# A nanobody at the surface of Otu1

The starting design is a 125-residue nanobody directed at the putative ubiquitin thioesterase Otu1 of Schizosaccharomyces pombe.

Target sequence: MSSLRLRLKYENQSAVETVEANATVGSFLDLVAAKFSLPRNSIALKFGFPPQDIPLVNSDVPLSTLVSSGQQILVLKNAATSFSTNEPAKPPIPNAATKPTFPPQTEISNPPAVSHQSKNTSQDPPYVSTPIGDIALRVMPDDNSCLFRALSKPLGFSPYELREIVANQVLSNPDIYSTAILGKPSIEYASWIRKETSWGGYIELSILSSHFGVEICSVDVKTGRVDSYNPQPATGQRTYIVYSGIHYDLAALAAVLWDTDVDVVLFDASDVTITPYVQQLASLLKNMHYYTDTASFSIRCTICGTGLVGEKDATAHALATGHTQFGEY

Starting design: DVQLVESGGGLVQPGGSLRLSCAASGFTFSHYDVGWFRQAPGKEREFIGAISGGGSYTYYAVSEKGRFTISRDNSKNTLYLQMNSLRPEDTAVYYCAADFGVSYEYRSPTAYDYWGQGTLVTVSS

Here is the predicted structure of the unmutated complex.
């Protein structure tokens, strides 16, 4: 792990900060004090669910031993004895290269109608009650970045940054990410995956799992199958995404169904009870017909990745989108 | 420093049109999703719509579909909201906001890390 990306929340303010993996509790506390103009000795920090104190007495402890990338840190002001002057913060610089992609596909505005239901509700999301609380579906926007959006909170980076990580790993390891694996040269693949219109899949999941040391479990709605992407080396953490055929969503332990800020999205990889709970959620979603049946597809648009059944579908797709390049599967 | 500055608000007649702008600075604008919210007097902040970092995807609140258009010009670091067929109930302070990327609930104000100070739109005869 090379860095931690954390969301800091103080009252109505929030900020995203990237800190070095070797940052100490003390150095982080200094950053927080400067960021929110708070006296250092008035600050309490909490993380996780239920919220737990970050011990501040041992300021030399590496922060990474206490928190994981992608977690929210609650900043609280206790009664303080004095007001201190601010110190300058050194914000991290999230910067990335340009993103060549497939041409943008604005016509993909309609993922299969059976895959999305959260927009019509002031209602609770789909969820199952379990002995540890509610396992809820957090639905990603209907775009081709859904895999990366689902992984943003667990991994602590934006979809753009996750795509850059993938692209850089592909370029740095061309012997592993050969044309035979990628279906195109590694340089072309890296350019392609940088585009926000490019759909991510198992290659991206494998790379991100290994890069972050987080096991990623993809639970298929139609079949209930769990595909696990196991990192080497491993941090001992696991996250769950829900696959509906062409769309990825996030499974979360929702302490409050309507408040995603307090979701638990990283689990102890040794906890054998979580996977069955997510499979219960997948079973609920299957009964709601929340999936696309990809087994019936005979062709795929190679520009946008849309699965199509026969010449008639391909013709309709071409008329609607202007995409005329098709492959099998 | 990250800054978002809205402009283009003002008084407009019912049925009229208005275009709001949001100038962004202090970050790489094209890397992040941005959105529009509004807050009418005495009401909660309400999501209007959002646009992806590259501009390929737009999302709108159901109630605003067809009247409002969100766009961005990454060469000018500017987000736009074109509002047509304005009604008195559109009277509000309009805010732009930036999502720096570790949230997945783009319709919630809590998903956005930085906010402009707002621009007032009044729709009245």

Residues are numbered sequentially along each chain, not by an antibody scheme. All structures are computed, and every effect reflects a predicted interface rather than a measurement.

In the binder's CDR1, H31 hydrogen-bonds to target Y160, and D33 forms a salt bridge with target R149. CDR2 surrounds target E196 with hydrogen bonds, while its Y57 and Y59 lie against target D143. In CDR3, V102 rests on target G156 and F157, and Y104 nestles among target R138, M140, K153, L250 and T260.

Each design below modifies the incumbent, the best design so far.

## CDR3 and its base

Is complex formation favoured or disfavoured by D99Q with V102T?

Result: Disfavoured, in the prediction. Binder position 99 has no steady target contact before or after. T102 gives up valine's packing on target G156 and F157 and only grazes K153. Lost nonpolar contact may be the cost, though an effect of Q99 on loop shape cannot be excluded.

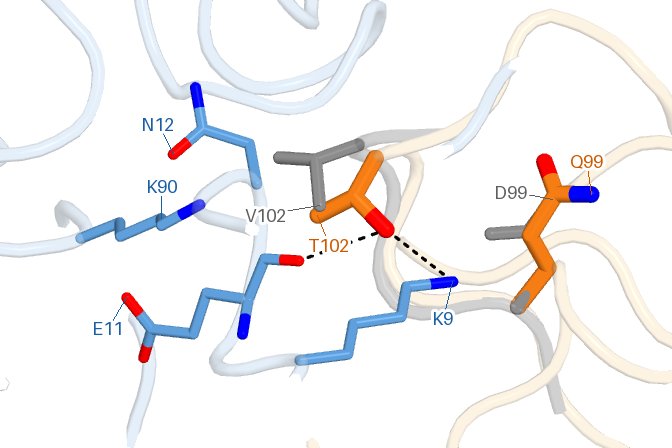
V102T and D99Q near target K9, E11, N12 and K90, with old side chains gray, new ones orange and target residues blue. In every panel, a dashed line is a polar contact in that particular model; only those that persist from model to model count as bonds in the text.

What is the predicted binding consequence of T110R?

Result: None. Binder T110 hydrogen-bonds to target D261, whereas arginine forms salt bridges with D259 and D261. It also approaches target K9, whose like charge may offset the gain. The starting design stays.

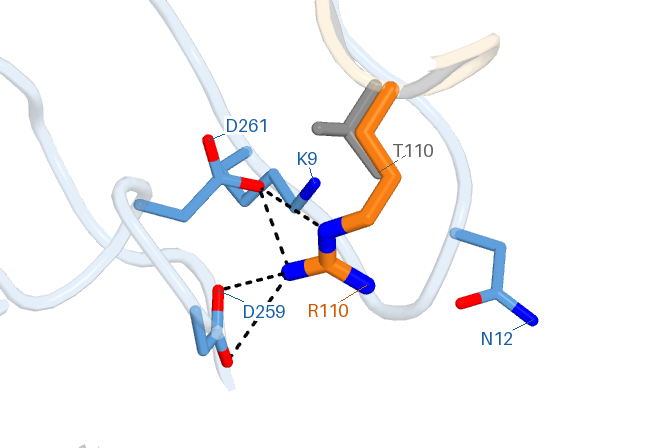
T110R beside target K9, N12, D259 and D261.

Is the design with A98K, Y106F and T110R a stronger binder?

Result: No, it is predicted to bind about as well. In a different pose, binder R110 again pairs with target D259 and D261. F106 keeps tyrosine's contact with target P141 and adds N110, suggesting that the hydroxyl is dispensable. Binder position 98 remains without a steady partner. Nothing carries forward.

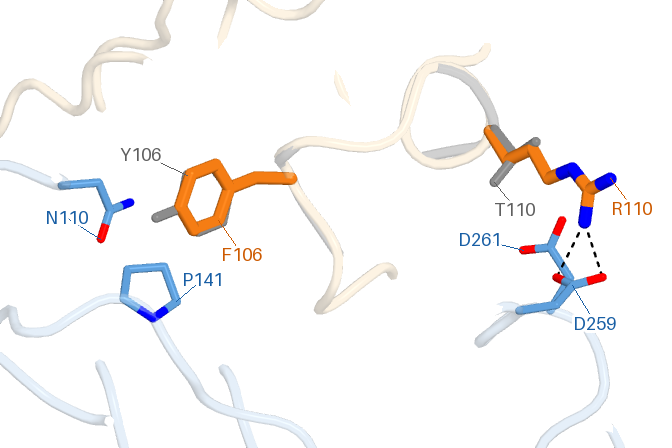
T110R and Y106F with target N110, P141, D259 and D261.

How would D99M with V102T change the interaction?

Result: It would probably weaken it, by prediction. Binder M99 makes no steady contact, and T102 lies against target S152 and K153 instead of G156 and F157. As the pose shifts, binder Y104 loses target R138, T260 and D263, so the disturbance appears to spread along the loop.

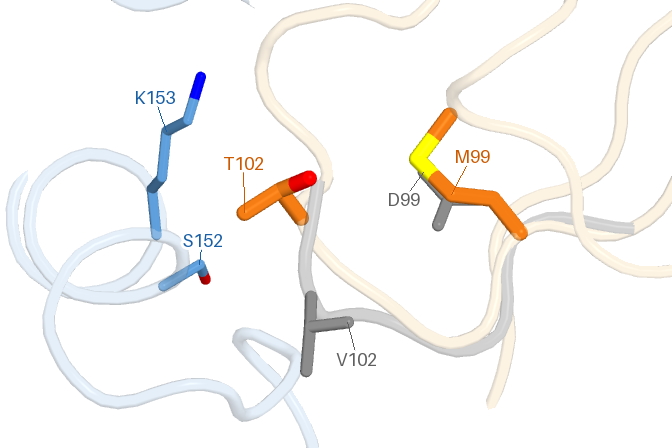
V102T and D99M with target S152 and K153.

## Across the three loops

Do G53Y, V102T, Y106F and T110R together favour or disfavour complex formation?

Result: They are predicted to favour it, and this design becomes the incumbent. Binder G53 hardly reaches target E196, but tyrosine lies against P159, Y160 and E196 and hydrogen-bonds to R163. Binder T102 only brushes the target, F106 retains target P141, and R110 bridges target D259 and D261.

An aromatic ring filling space beside CDR2, with its hydroxyl meeting arginine, is a plausible explanation. The other replacements have appeared only in neutral or poorer designs, although G53Y is not tested alone.

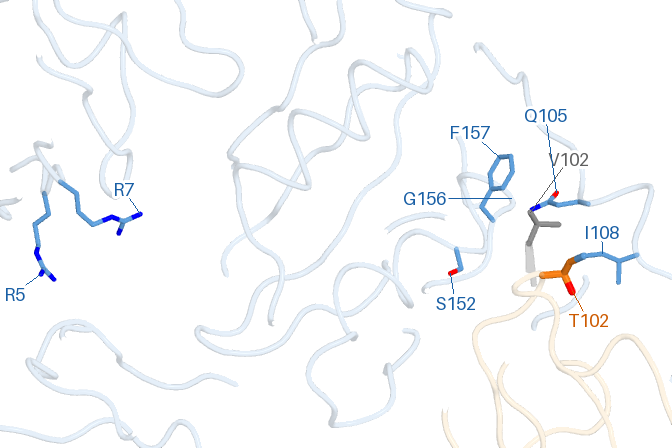
V102T amid target Q105, I108, S152, G156 and F157.

Which word describes the expected binding change from D33E, V62D, E64V and F100R?

Result: None. Binder E33 keeps the salt bridge to target R149 but nears the like charge of E196. R100 trades phenylalanine's packing on target I108 for a salt bridge with E161. In the framework, D62 gains a hydrogen bond to target N120, while position 64 stays unengaged. Losses elsewhere, including binder E105's hydrogen bond to target T260, may balance the gains. The incumbent stands.

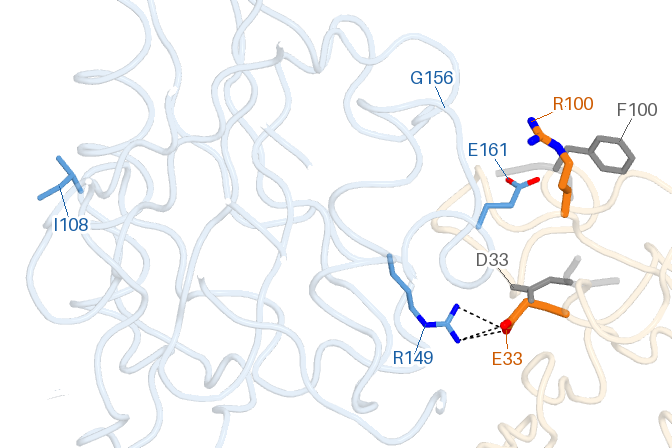
F100R and D33E with target I108, R149, G156 and E161.

Do Y32H, Y57K and Y104G make a stronger binder?

Result: No, a weaker one is predicted. Glycine removes binder Y104's broad packing and its hydrogen bond to target D263. K57 keeps target D143 but loses E196 and T197, while H32 leaves target S158 and E161 for R5. Losing the ring at 104 looks costly, but the replacements cannot be separated.

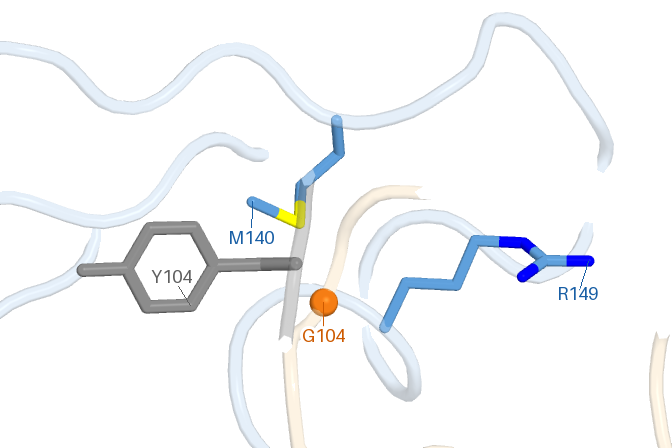
Y104G near target M140 and R149.

How would just D33E and E64V change the interaction?

Result: They likely would not change it, as modelled. Either acid at binder position 33 pairs with target R149, so the charge seems to serve at either length. Binder position 64 has no steady partner in either form. Neither replacement is kept.

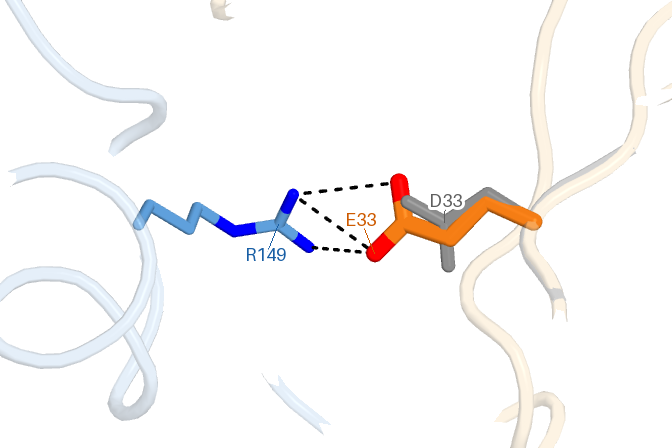
D33E beside target R149.

## The CDR2 turn, CDR3 and the framework

Is complex formation favoured or disfavoured by G54E with F100R?

Result: Favoured, by prediction, and both replacements enter the incumbent. Binder R100 leaves target I108, forms a salt bridge with E161 and hydrogen-bonds to the G156 backbone. E54 preserves its backbone hydrogen bond to target E196 and adds contact there, despite their like charges. Arginine's pairing may help, but the same bridge appears in an earlier neutral design, so it does not guarantee a gain.

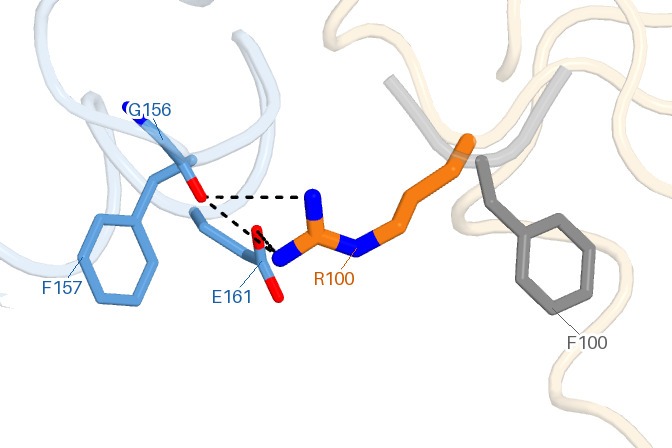
F100R with target G156, F157 and E161.

What binding consequence is predicted for V62D with F106W?

Result: None. Binder D62 newly reaches target K119 and N120, and W106 covers target P141 as phenylalanine does. Meanwhile, binder R100 and G101 lose hydrogen bonds to target G156 and S152, perhaps cancelling the framework's gains. The incumbent remains.

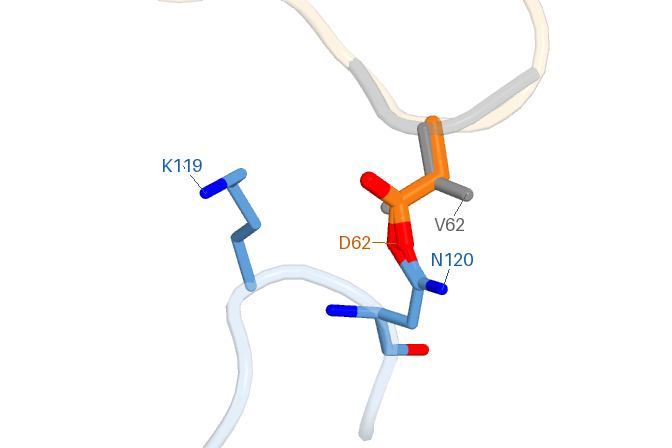
V62D beside target K119 and N120.

Does F106W alone give a stronger binder?

Result: No, it is expected to bind about as well, and is not adopted here. The larger ring extends from target P141 onto M140 without evident benefit. This patch seems to accept different aromatic sizes.

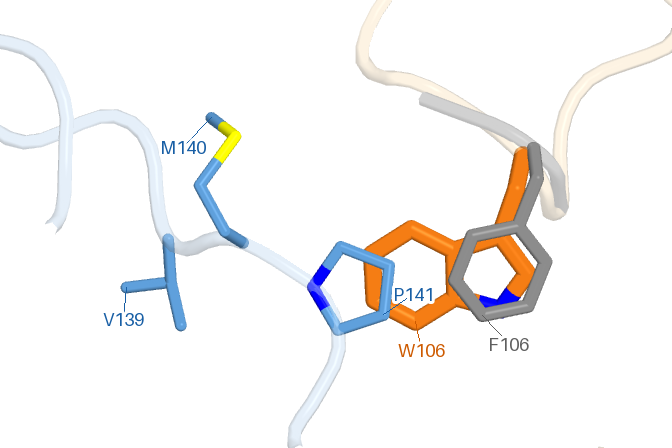
F106W with target V139, M140 and P141.

How would Y59H with R100H change the interaction?

Result: It would weaken the modelled interaction slightly. Binder H59 keeps target P141 but loses tyrosine's packing and hydrogen bond with D143. H100 hydrogen-bonds to target E161 in place of a salt bridge, and binder R110 loses its bridge to target D259. Any of these losses could contribute.

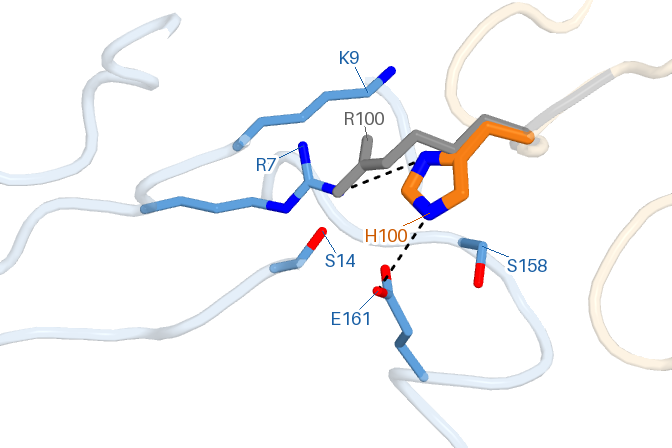
R100H among target R7, K9, S158 and E161.

Do E54G, E64V, A98K and F106W favour or disfavour complex formation?

Result: They slightly favour it in the prediction, and all carry forward. Restoring binder G54 keeps the backbone hydrogen bond to target E196 and removes a neighbouring negative charge. Binder V64 and K98 make no steady contacts, and W106 stays on target P141. Reduced repulsion may help, but binder R100 loses its bonds to target G156 and E161, so the contacts do not fully explain the gain.

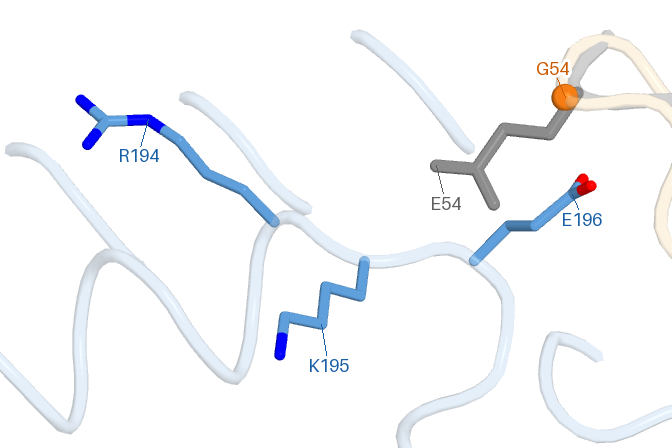
E54G beside target R194, K195 and E196.

What verdict sums up the predicted binding effect of H31Y, T58F and T102Q?

Result: Decline. Binder Y31 still lies against target Y160 but lacks histidine's hydrogen bond. Q102 retains target G156 and F157 and adds a hydrogen bond to the G156 backbone, while binder F58's backbone reaches target S68. Binder Y59 also loses its packing on target D143. The losses may outweigh the additions, though no single replacement can be blamed.

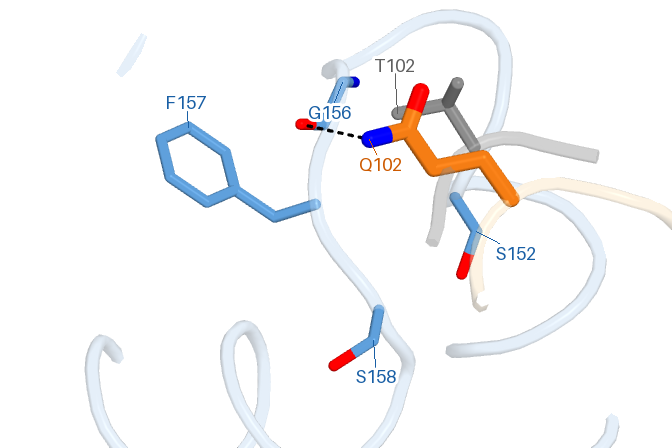
T102Q with target S152, G156, F157 and S158.

## The whole interface

The best design carries G53Y, E64V, A98K, F100R, V102T, Y106W and T110R relative to the start. It is predicted to bind far better, with a confidently modelled interface.

Final design: DVQLVESGGGLVQPGGSLRLSCAASGFTFSHYDVGWFRQAPGKEREFIGAISYGGSYTYYAVSVKGRFTISRDNSKNTLYLQMNSLRPEDTAVYYCAKDRGTSYEWRSPRAYDYWGQGTLVTVSS

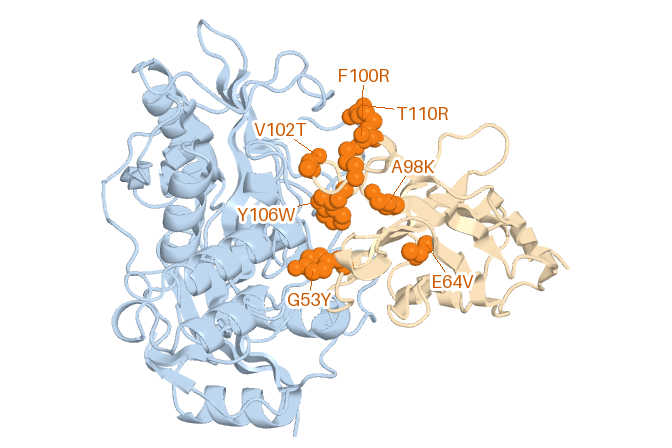
The final complex, with the target pale blue, the binder pale orange and side chains that differ from the start as orange spheres.

The predictions favour a binder whose small CDR2 residues, S52 and G54 to S56, hydrogen-bond to target E196. They also favour tyrosines that combine packing with hydrogen bonding: Y53 at target Y160 and R163, Y57 and Y59 around target D143, and Y104 at target M140, K153 and D263.

Supporting these, the binder is suited by histidine at 31, an acid at 33 facing target R149, and an aromatic ring at 106 over target P141. Valine or threonine at 102 can cover target G156 and F157, though threonine's fit depends on the accompanying replacements. Binder V64, K98, R100 and R110 are not among the final interface contacts, so their value is uncertain.

The predictions disfavour designs that replace the binder's contacting Y57, Y59, Y104 or H31, or alter D99, although each warning comes from combined replacements. An extra salt bridge or a larger ring does not by itself ensure stronger predicted binding.